# Designing a minibinder against a probable glycine cleavage system H protein

Our target is a probable glycine cleavage system H protein from the Asgard group, or possibly one domain of it.

Here is the target sequence: MVKVQKDTELYDVPDDLLYVQFIGTVGHVWVRLENGKARVGITDYGQKQLKEIVYVEVPSTGSEVEMLVFEGENPKSKPIGTIESQKTSIELFSPISGKIEEINDEIEDNPSIINQDPYDDGWIALIDPSNLENEKEKLWTAEKYAQELENL

And here is the starting binder: DELARELAEVFKEHLAEVRKNLPKTEKEYKAAMREYFKKMHVVNKKHRLELKRETKGLSPEEQKQAVRALAYKVYYIEKPKMKELEALQ

A model of the two together, with the target as the first chain:
């Protein structure tokens, strides 16, 4: 477990996950590779910035999604959903291209599980990757994500 | 209303079960919370499916707003119960 101290807050960064590039508040999505599939969710930093999450819009199973890519400082990729909290609303982006195989049904009924357990029960989608070998190399390690988070 | 009553029964049964084997570690606490969420999910899914059926004639955006309102209501019904479970940690 990597930990990042920012001001008075401590953020967990599991060292067995991969992370999509972020710019500002866009990104902060983790990936767990499981038997050729990609399980995804938002990071501890991401959920702490949102505070209490009250609604998550997710795509349907079978939907095609694309890896988050930036053009300059703006996302070029389409968001795959929306996360609503009492504080604000952000767009959710996929860390990898592919097809949505499964959505965490518990999110619809209790979206605050993302706040309580972002890296385990708070997972959002399971993706069947379409370009894993190439896209995997673009994902950050925990050390790289933590380093970038410290500079944010 | 029926949603609140059903969620109260799930909580009552789960709380009784947790009190028999109080969690002593963060791992045990998370496991107990996962079991609670599984039970709560069944009730919430039933009501969400009923809501989708009742709103079938509305636009996709209106249906989404109805689902969001339900999720918000569930959150405020369950938040005190989740705090009570956390206090057993």

Every structure and every shift in binding that we discuss is computed; none is measured.

## The binder's second helix

We begin by changing the binder's Arg34 to Lys and Asn44 to Lys. Predicted binding is greatly reduced. In the starting design, Arg34 forms salt bridges with the target's Asp117, Asp120 and Asp121, while Asn44 hydrogen-bonds to the backbone of its Asp109. The variant cannot be placed reliably on the target, so we cannot tell which change is responsible. We keep the starting design.

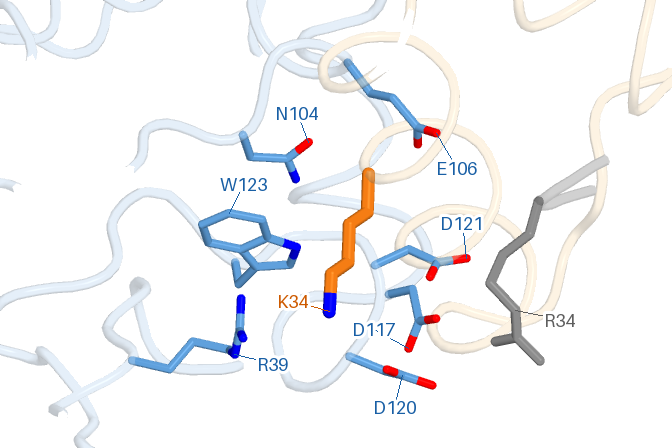
Arg34 to Lys, laid onto the earlier pose near target Asp117, Asp120 and Asp121, with the old side chain gray, the new one orange and target residues blue. Here and below, any dashes link polar atoms that lie close in one sampled model; only those that persist from model to model count as bonds in the text.

The next step combines Lys38 to Arg with Asn44 to Lys, and is expected to enhance affinity greatly. Lys44 keeps the contacts with target Asp109 and adds a hydrogen bond to Asn110; a long, positive side chain plausibly suits this acidic stretch. Position 38 only grazes target Glu106, before and after. Elsewhere, binder His41 and Arg48 gain bonds to target Asp105, and Tyr72 to Glu84. We cannot divide the credit, but both changes enter the running best, and Lys44 alone seems an unlikely explanation for the previous result.

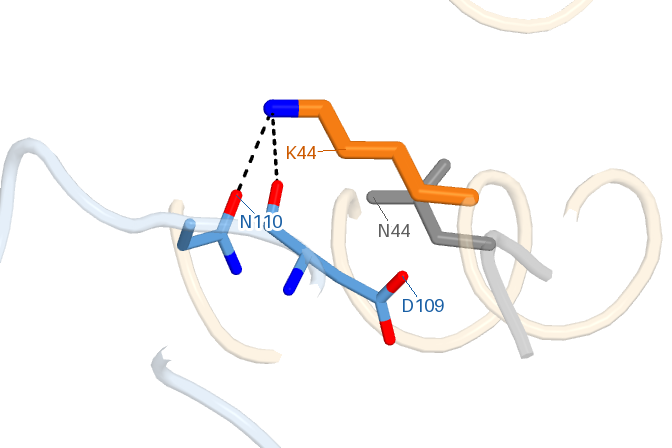
Asn44 to Lys, with target Asp109 and Asn110.

## The rim of the interface and position 37

Now we move to the binder's third helix, with Leu70 to Phe and Glu86 to Lys. Predicted binding is essentially unchanged. Position 70 has no lasting contact with the target in either form, and position 86 loses only a faint touch on target Gln116. Neither seems to contribute much, and we leave both changes behind.

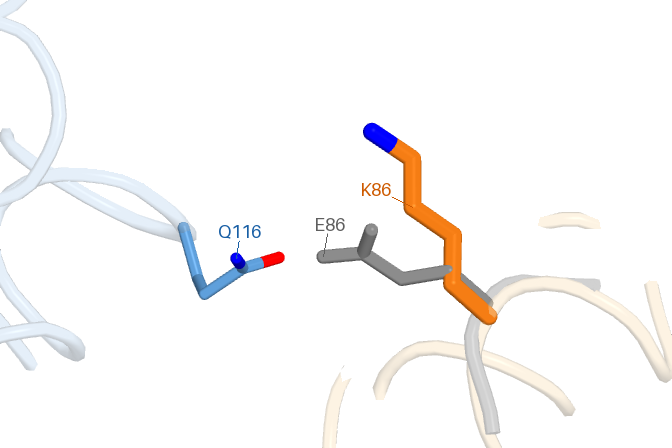
Binder Glu86 to Lys, with target Gln116.

Phe37 to Gln, together with Tyr72 to Trp, is expected to reduce affinity sharply. In the running best, Phe37 on helix 2 lies against target Asn110, Ile113 and Gln116, while Tyr72 on helix 3 rests on Val54 and hydrogen-bonds to Glu84. No dependable pose emerges for the variant. Lost packing at 37 or extra bulk at 72 could be the cause, and we take neither change forward.

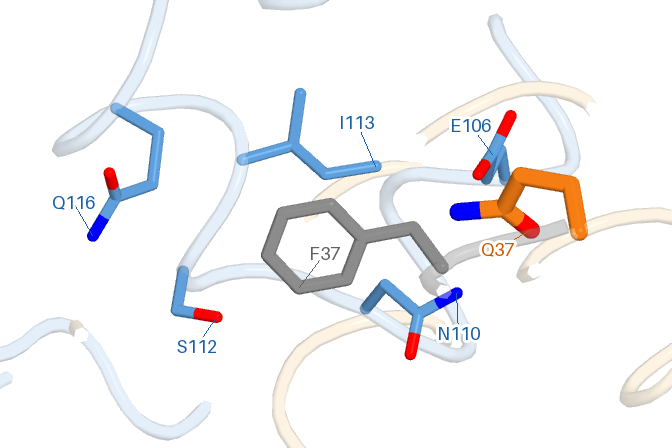
Phe37 to Gln, laid onto the earlier pose beside target Asn110, Ile113 and Gln116.

What about Phe37 to Trp, with Val67 to Ser? Predicted binding stays about level. The larger ring keeps the same target partners, so there appears to be room for it, and position 67 still only brushes target Tyr55. A salt bridge appears between binder Lys30 and target Asp120, without evident benefit. The running best stands.

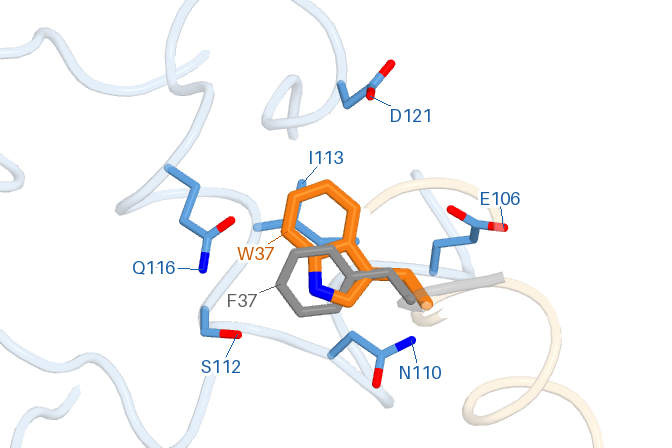
Phe37 to Trp, with target Asn110, Ile113 and Gln116.

We then pair Phe37 to Gln with Lys81 to Trp, and predicted binding is improved. Gln37 still sits against target Asn110 and Ile113, and its backbone still bonds to Asn110. With Gln116, though, packing gives way to a hydrogen bond, as one amide meets another. Position 81 has no persistent target contact either way, so Gln37 is the likelier contributor, although it is not tested alone. Both changes join the running best. In hindsight, Trp72 becomes the main suspect in the earlier Gln37 variant.

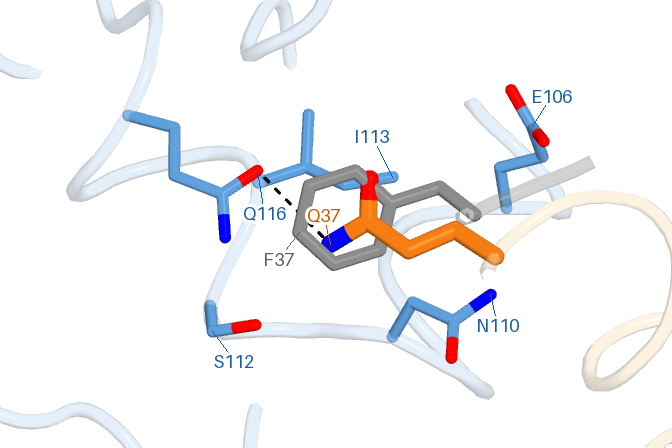
Phe37 to Gln, with target Asn110, Ile113 and Gln116.

## Tyr75 and Arg48 on the binder

With Met33 to Glu and Tyr75 to Gly, predicted binding is greatly reduced. Tyr75 lies across target Glu52, Val54 and Gln86 and hydrogen-bonds to Glu52; glycine leaves only glancing contact and may also loosen helix 3. Position 33 remains at the fringe of target Gln116, but neighbouring Gln37 loses its hydrogen bond to that residue as the contacts of helix 2 shift. The missing ring is the more obvious explanation, and we drop both changes.

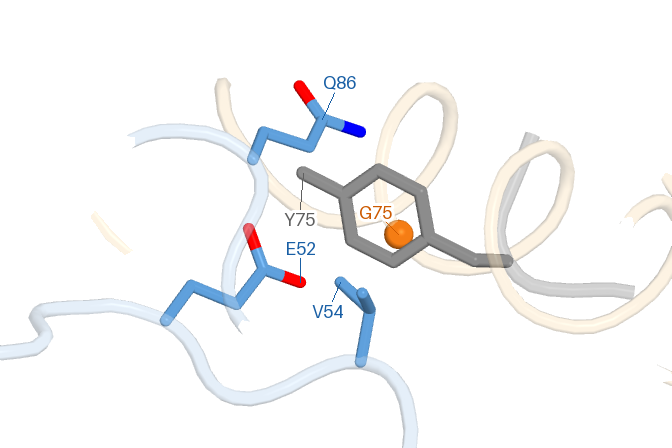
Tyr75 to Gly, with target Glu52, Val54 and Gln86.

Next come Arg48 to Asn and Lys64 to Phe, which are expected to reduce affinity a great deal. Arg48, on helix 2, forms salt bridges with target Asp105, Glu108 and Asp109, and Lys64, on helix 3, pairs with Glu57. In the variant, the binder docks differently: Asn48 has no stable partner, and Phe64 lands on target Thr141, Glu143 and Lys144. Those positive charges may help fix the binder's orientation, and the running best retains them.

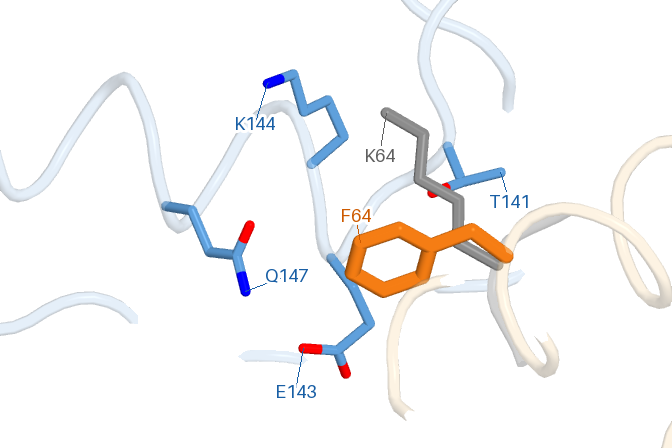
Lys64 to Phe, with the old binder laid onto the new pose near target Thr141, Glu143 and Lys144.

For Arg48 to Glu with Lys79 to Pro, we find predicted binding severely reduced. The variant has no trustworthy pose, so we must reason from chemistry. Glutamate would put a negative charge among the target's Asp105, Glu108 and Asp109. Lys79 makes no regular target contact in the running best, but proline there could distort helix 3. Either might suffice, and neither is kept.

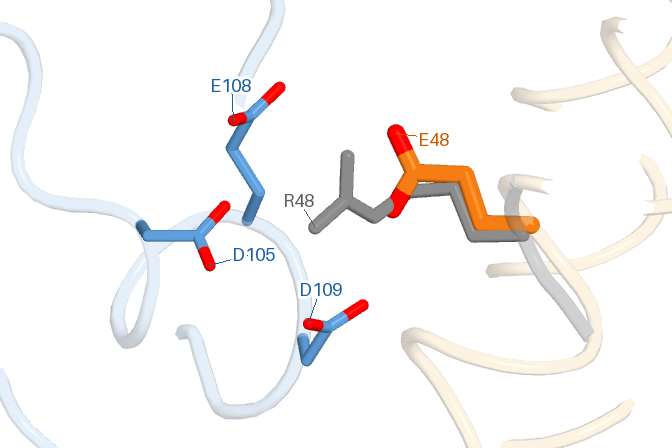
Arg48 to Glu, laid onto the earlier pose beside target Asp105, Glu108 and Asp109.

## The target's strands and acidic helix

Our next step is Arg68 to Lys with Tyr76 to Phe, both on helix 3. It leaves predicted binding much the same. Lysine reproduces arginine's packing on target Tyr55 and Glu84, as well as the salt bridge to Glu84. Phe76 gives up a hydrogen bond to target Gln86 and leans against it instead. Both changes seem tolerable, but neither is adopted.

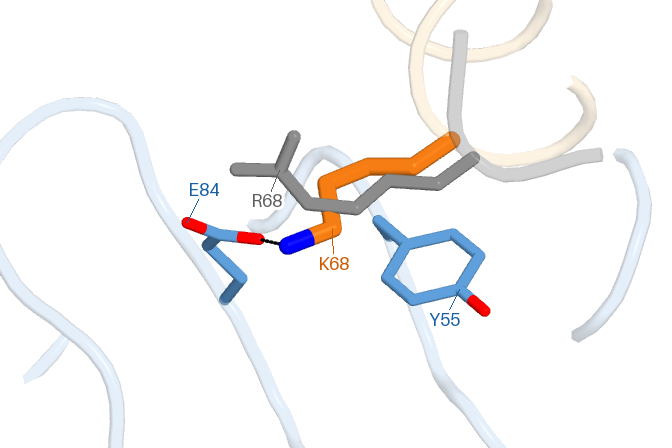
Arg68 to Lys, with target Tyr55 and Glu84.

Arg48 to Gln and Arg68 to His, taken together, are expected to reduce affinity. Both new side chains still reach the target: Gln48 hydrogen-bonds to the backbone of Glu108 and touches Asp109, while His68 packs on Tyr55 and hydrogen-bonds to Glu84. But the salt bridges at both positions vanish, and binder Lys44 loses its bond to the Asp109 backbone. Hydrogen bonding seems an incomplete substitute for charge here, so we keep the arginines.

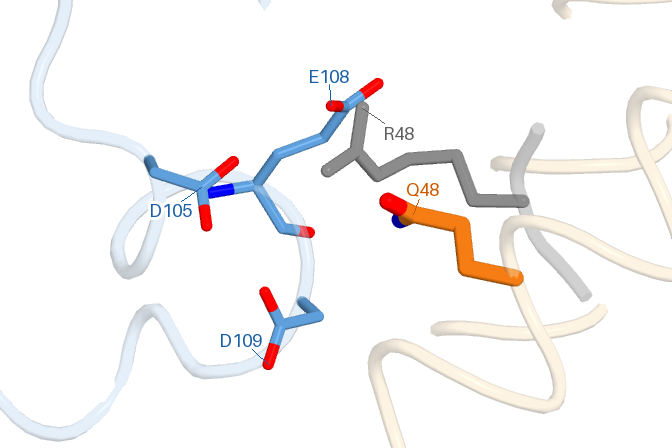
Arg48 to Gln, with target Asp105, Glu108 and Asp109.

Back on helix 2, we try Arg34 to Lys and Lys45 to Arg. Predicted binding is about the same. Lys34 holds the salt bridge to target Asp121 but loses the one to Glu106, and Arg45 holds the bridge to Asp105; both pack less closely. Preserving the charge appears sufficient in this setting, which leaves the first step's result unexplained by either change alone. The running best does not move.

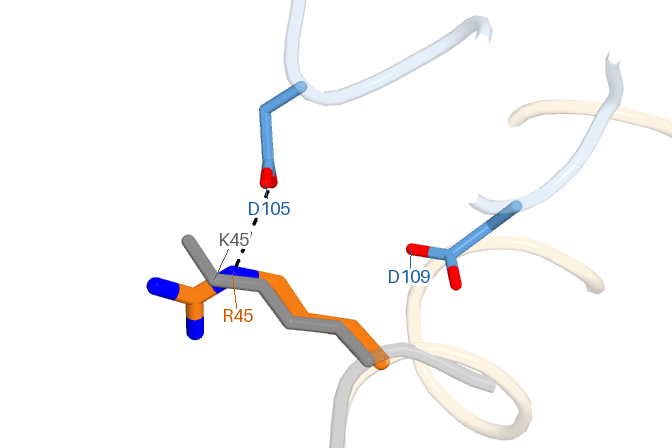
Lys45 to Arg, with target Asp105 and Asp109.

When Lys45 to Arg comes with Tyr75 to Phe, predicted binding is reduced. Arg45 behaves as it did a moment ago. Phe75 still covers target Glu52, Val54 and Gln86, but has no hydroxyl to offer Glu52, and a new bond from binder Lys79 to target Gln86 does not make up the difference. Since Arg45 was just tolerated, the missing hydroxyl is the probable cause. We set this pair aside.

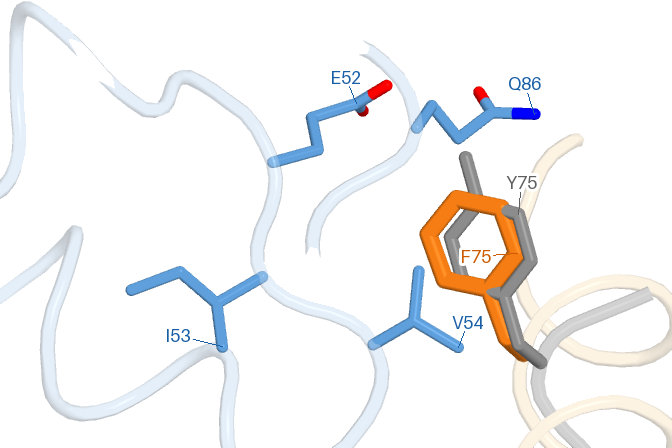
Tyr75 to Phe, with target Glu52, Val54 and Gln86.

Now take Arg34 to Lys with Lys44 to Arg. This combination is expected to reduce affinity. Lys34 again pairs only with target Asp121. Arg44 keeps its hold on Asp109 but loses the hydrogen bond to Asn110, and binder Gln37 loses its backbone bond to Asn110 and its contacts with Ile113 and Gln116. Perhaps the broader arginine tip unsettles this patch, although Lys34 may contribute too. Neither change goes forward.

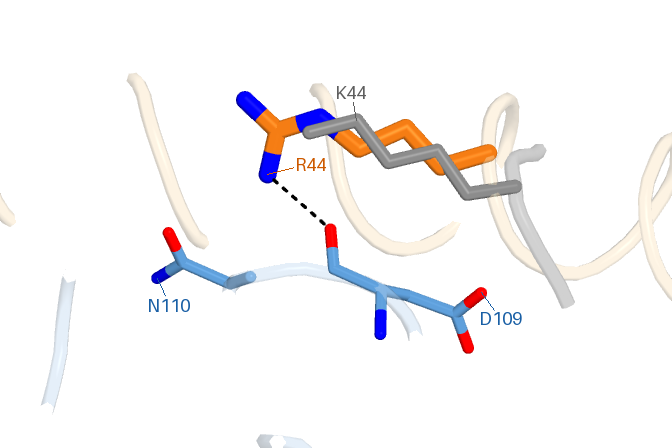
Lys44 to Arg, with target Asp109 and Asn110.

## Binder positions facing Tyr55, Glu57 and Glu84

With Lys44 to Pro and Lys64 to Arg, predicted binding is drastically reduced. No reliable complex is obtained from which to read contacts. Arginine could in principle maintain the pairing of position 64 with target Glu57. Proline, however, cannot make lysine's bonds to target Asp109 and Asn110 and tends to break helices, making it the stronger suspect. Both lysines stay.

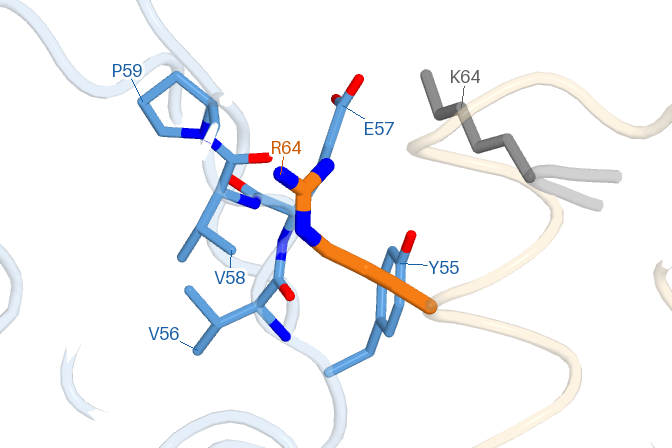
Lys64 to Arg, laid onto the earlier pose near target Tyr55 and Glu57.

We turn to Arg68 to Tyr and Tyr72 to Gln, for which predicted binding is heavily reduced. Tyr68 still packs on target Tyr55 and Glu84, but forms no salt bridge. Gln72 still touches target Val54, but its hydrogen bond goes to Gln86 instead of Glu84. Binder Val67 settles against Tyr55, yet Glu84 has lost its polar bonds to these positions, which plausibly explains the cost. The running best is retained.

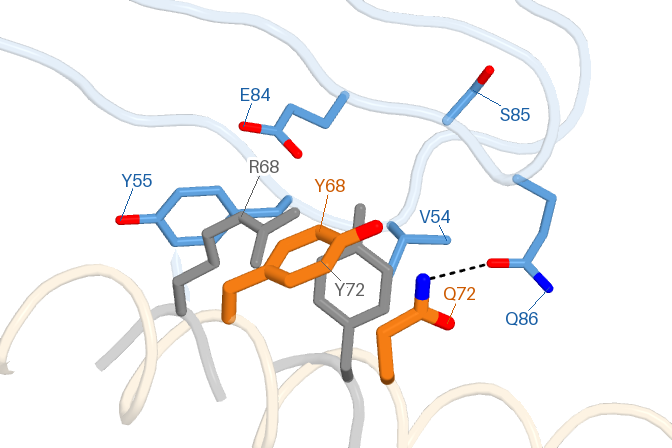
Arg68 to Tyr and Tyr72 to Gln, with target Val54, Tyr55, Glu84 and Gln86.

Arg34 to Ala, combined with Lys64 to Phe, is expected to reduce affinity markedly. Alanine is too short to reach target Glu106 or Asp121. Phe64 packs against target Tyr55 and Glu57, but cannot form lysine's salt bridge. Added aromatic contact apparently fails to repay the lost charge pairs, though we cannot say which loss matters more. We keep neither change.

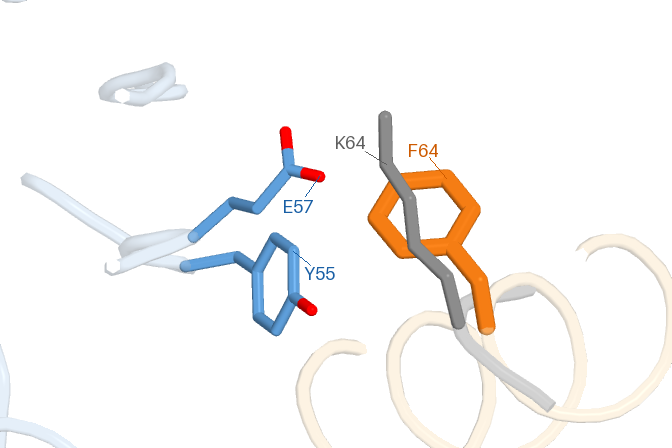
Lys64 to Phe, with target Tyr55 and Glu57.

## What this target wants

The best design overall carries Phe37 to Gln, Lys38 to Arg, Asn44 to Lys and Lys81 to Trp. Its predicted binding is greatly improved over the start, and its interface is modelled with confidence.

Here is its sequence: DELARELAEVFKEHLAEVRKNLPKTEKEYKAAMREYQRKMHVVKKKHRLELKRETKGLSPEEQKQAVRALAYKVYYIEKPWMKELEALQ

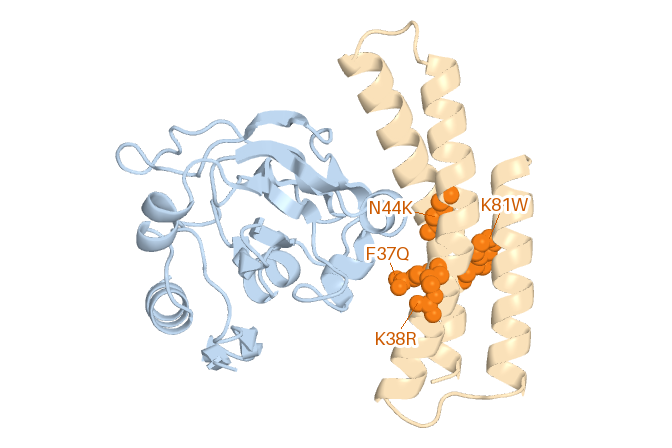
The final complex, with the target pale blue, the binder pale orange and the side chains that differ from the start as orange spheres.

The predictions favor positive side chains facing the target's acidic surface, though all our evidence comes from paired changes. On binder helix 2, that means Arg48 against target Asp105, Glu108 and Asp109, and lysine rather than arginine at 44, against Asp109 and Asn110. Either arginine or lysine appears to serve at 34, facing Asp121, and at 45, facing Asp105. Glutamine is favored at 37, where it can both pack on Ile113 and bond to Gln116. His41 also sits in this interface, but is never varied.

On helix 3, the predictions favor Lys64 opposite target Glu57 and either arginine or lysine at 68 opposite Glu84. They also favor tyrosines at 72 and 75, whose rings pack on Val54 while their hydroxyls can reach Glu84 and Glu52. The hydroxyl at 76 seems dispensable.

What they disfavor is removing or reversing those positive charges, putting proline in the helices, and replacing Tyr72 or Tyr75, even with another aromatic residue. Above all, the modelled target rewards side chains that pack against it while giving its acidic and amide groups a partner.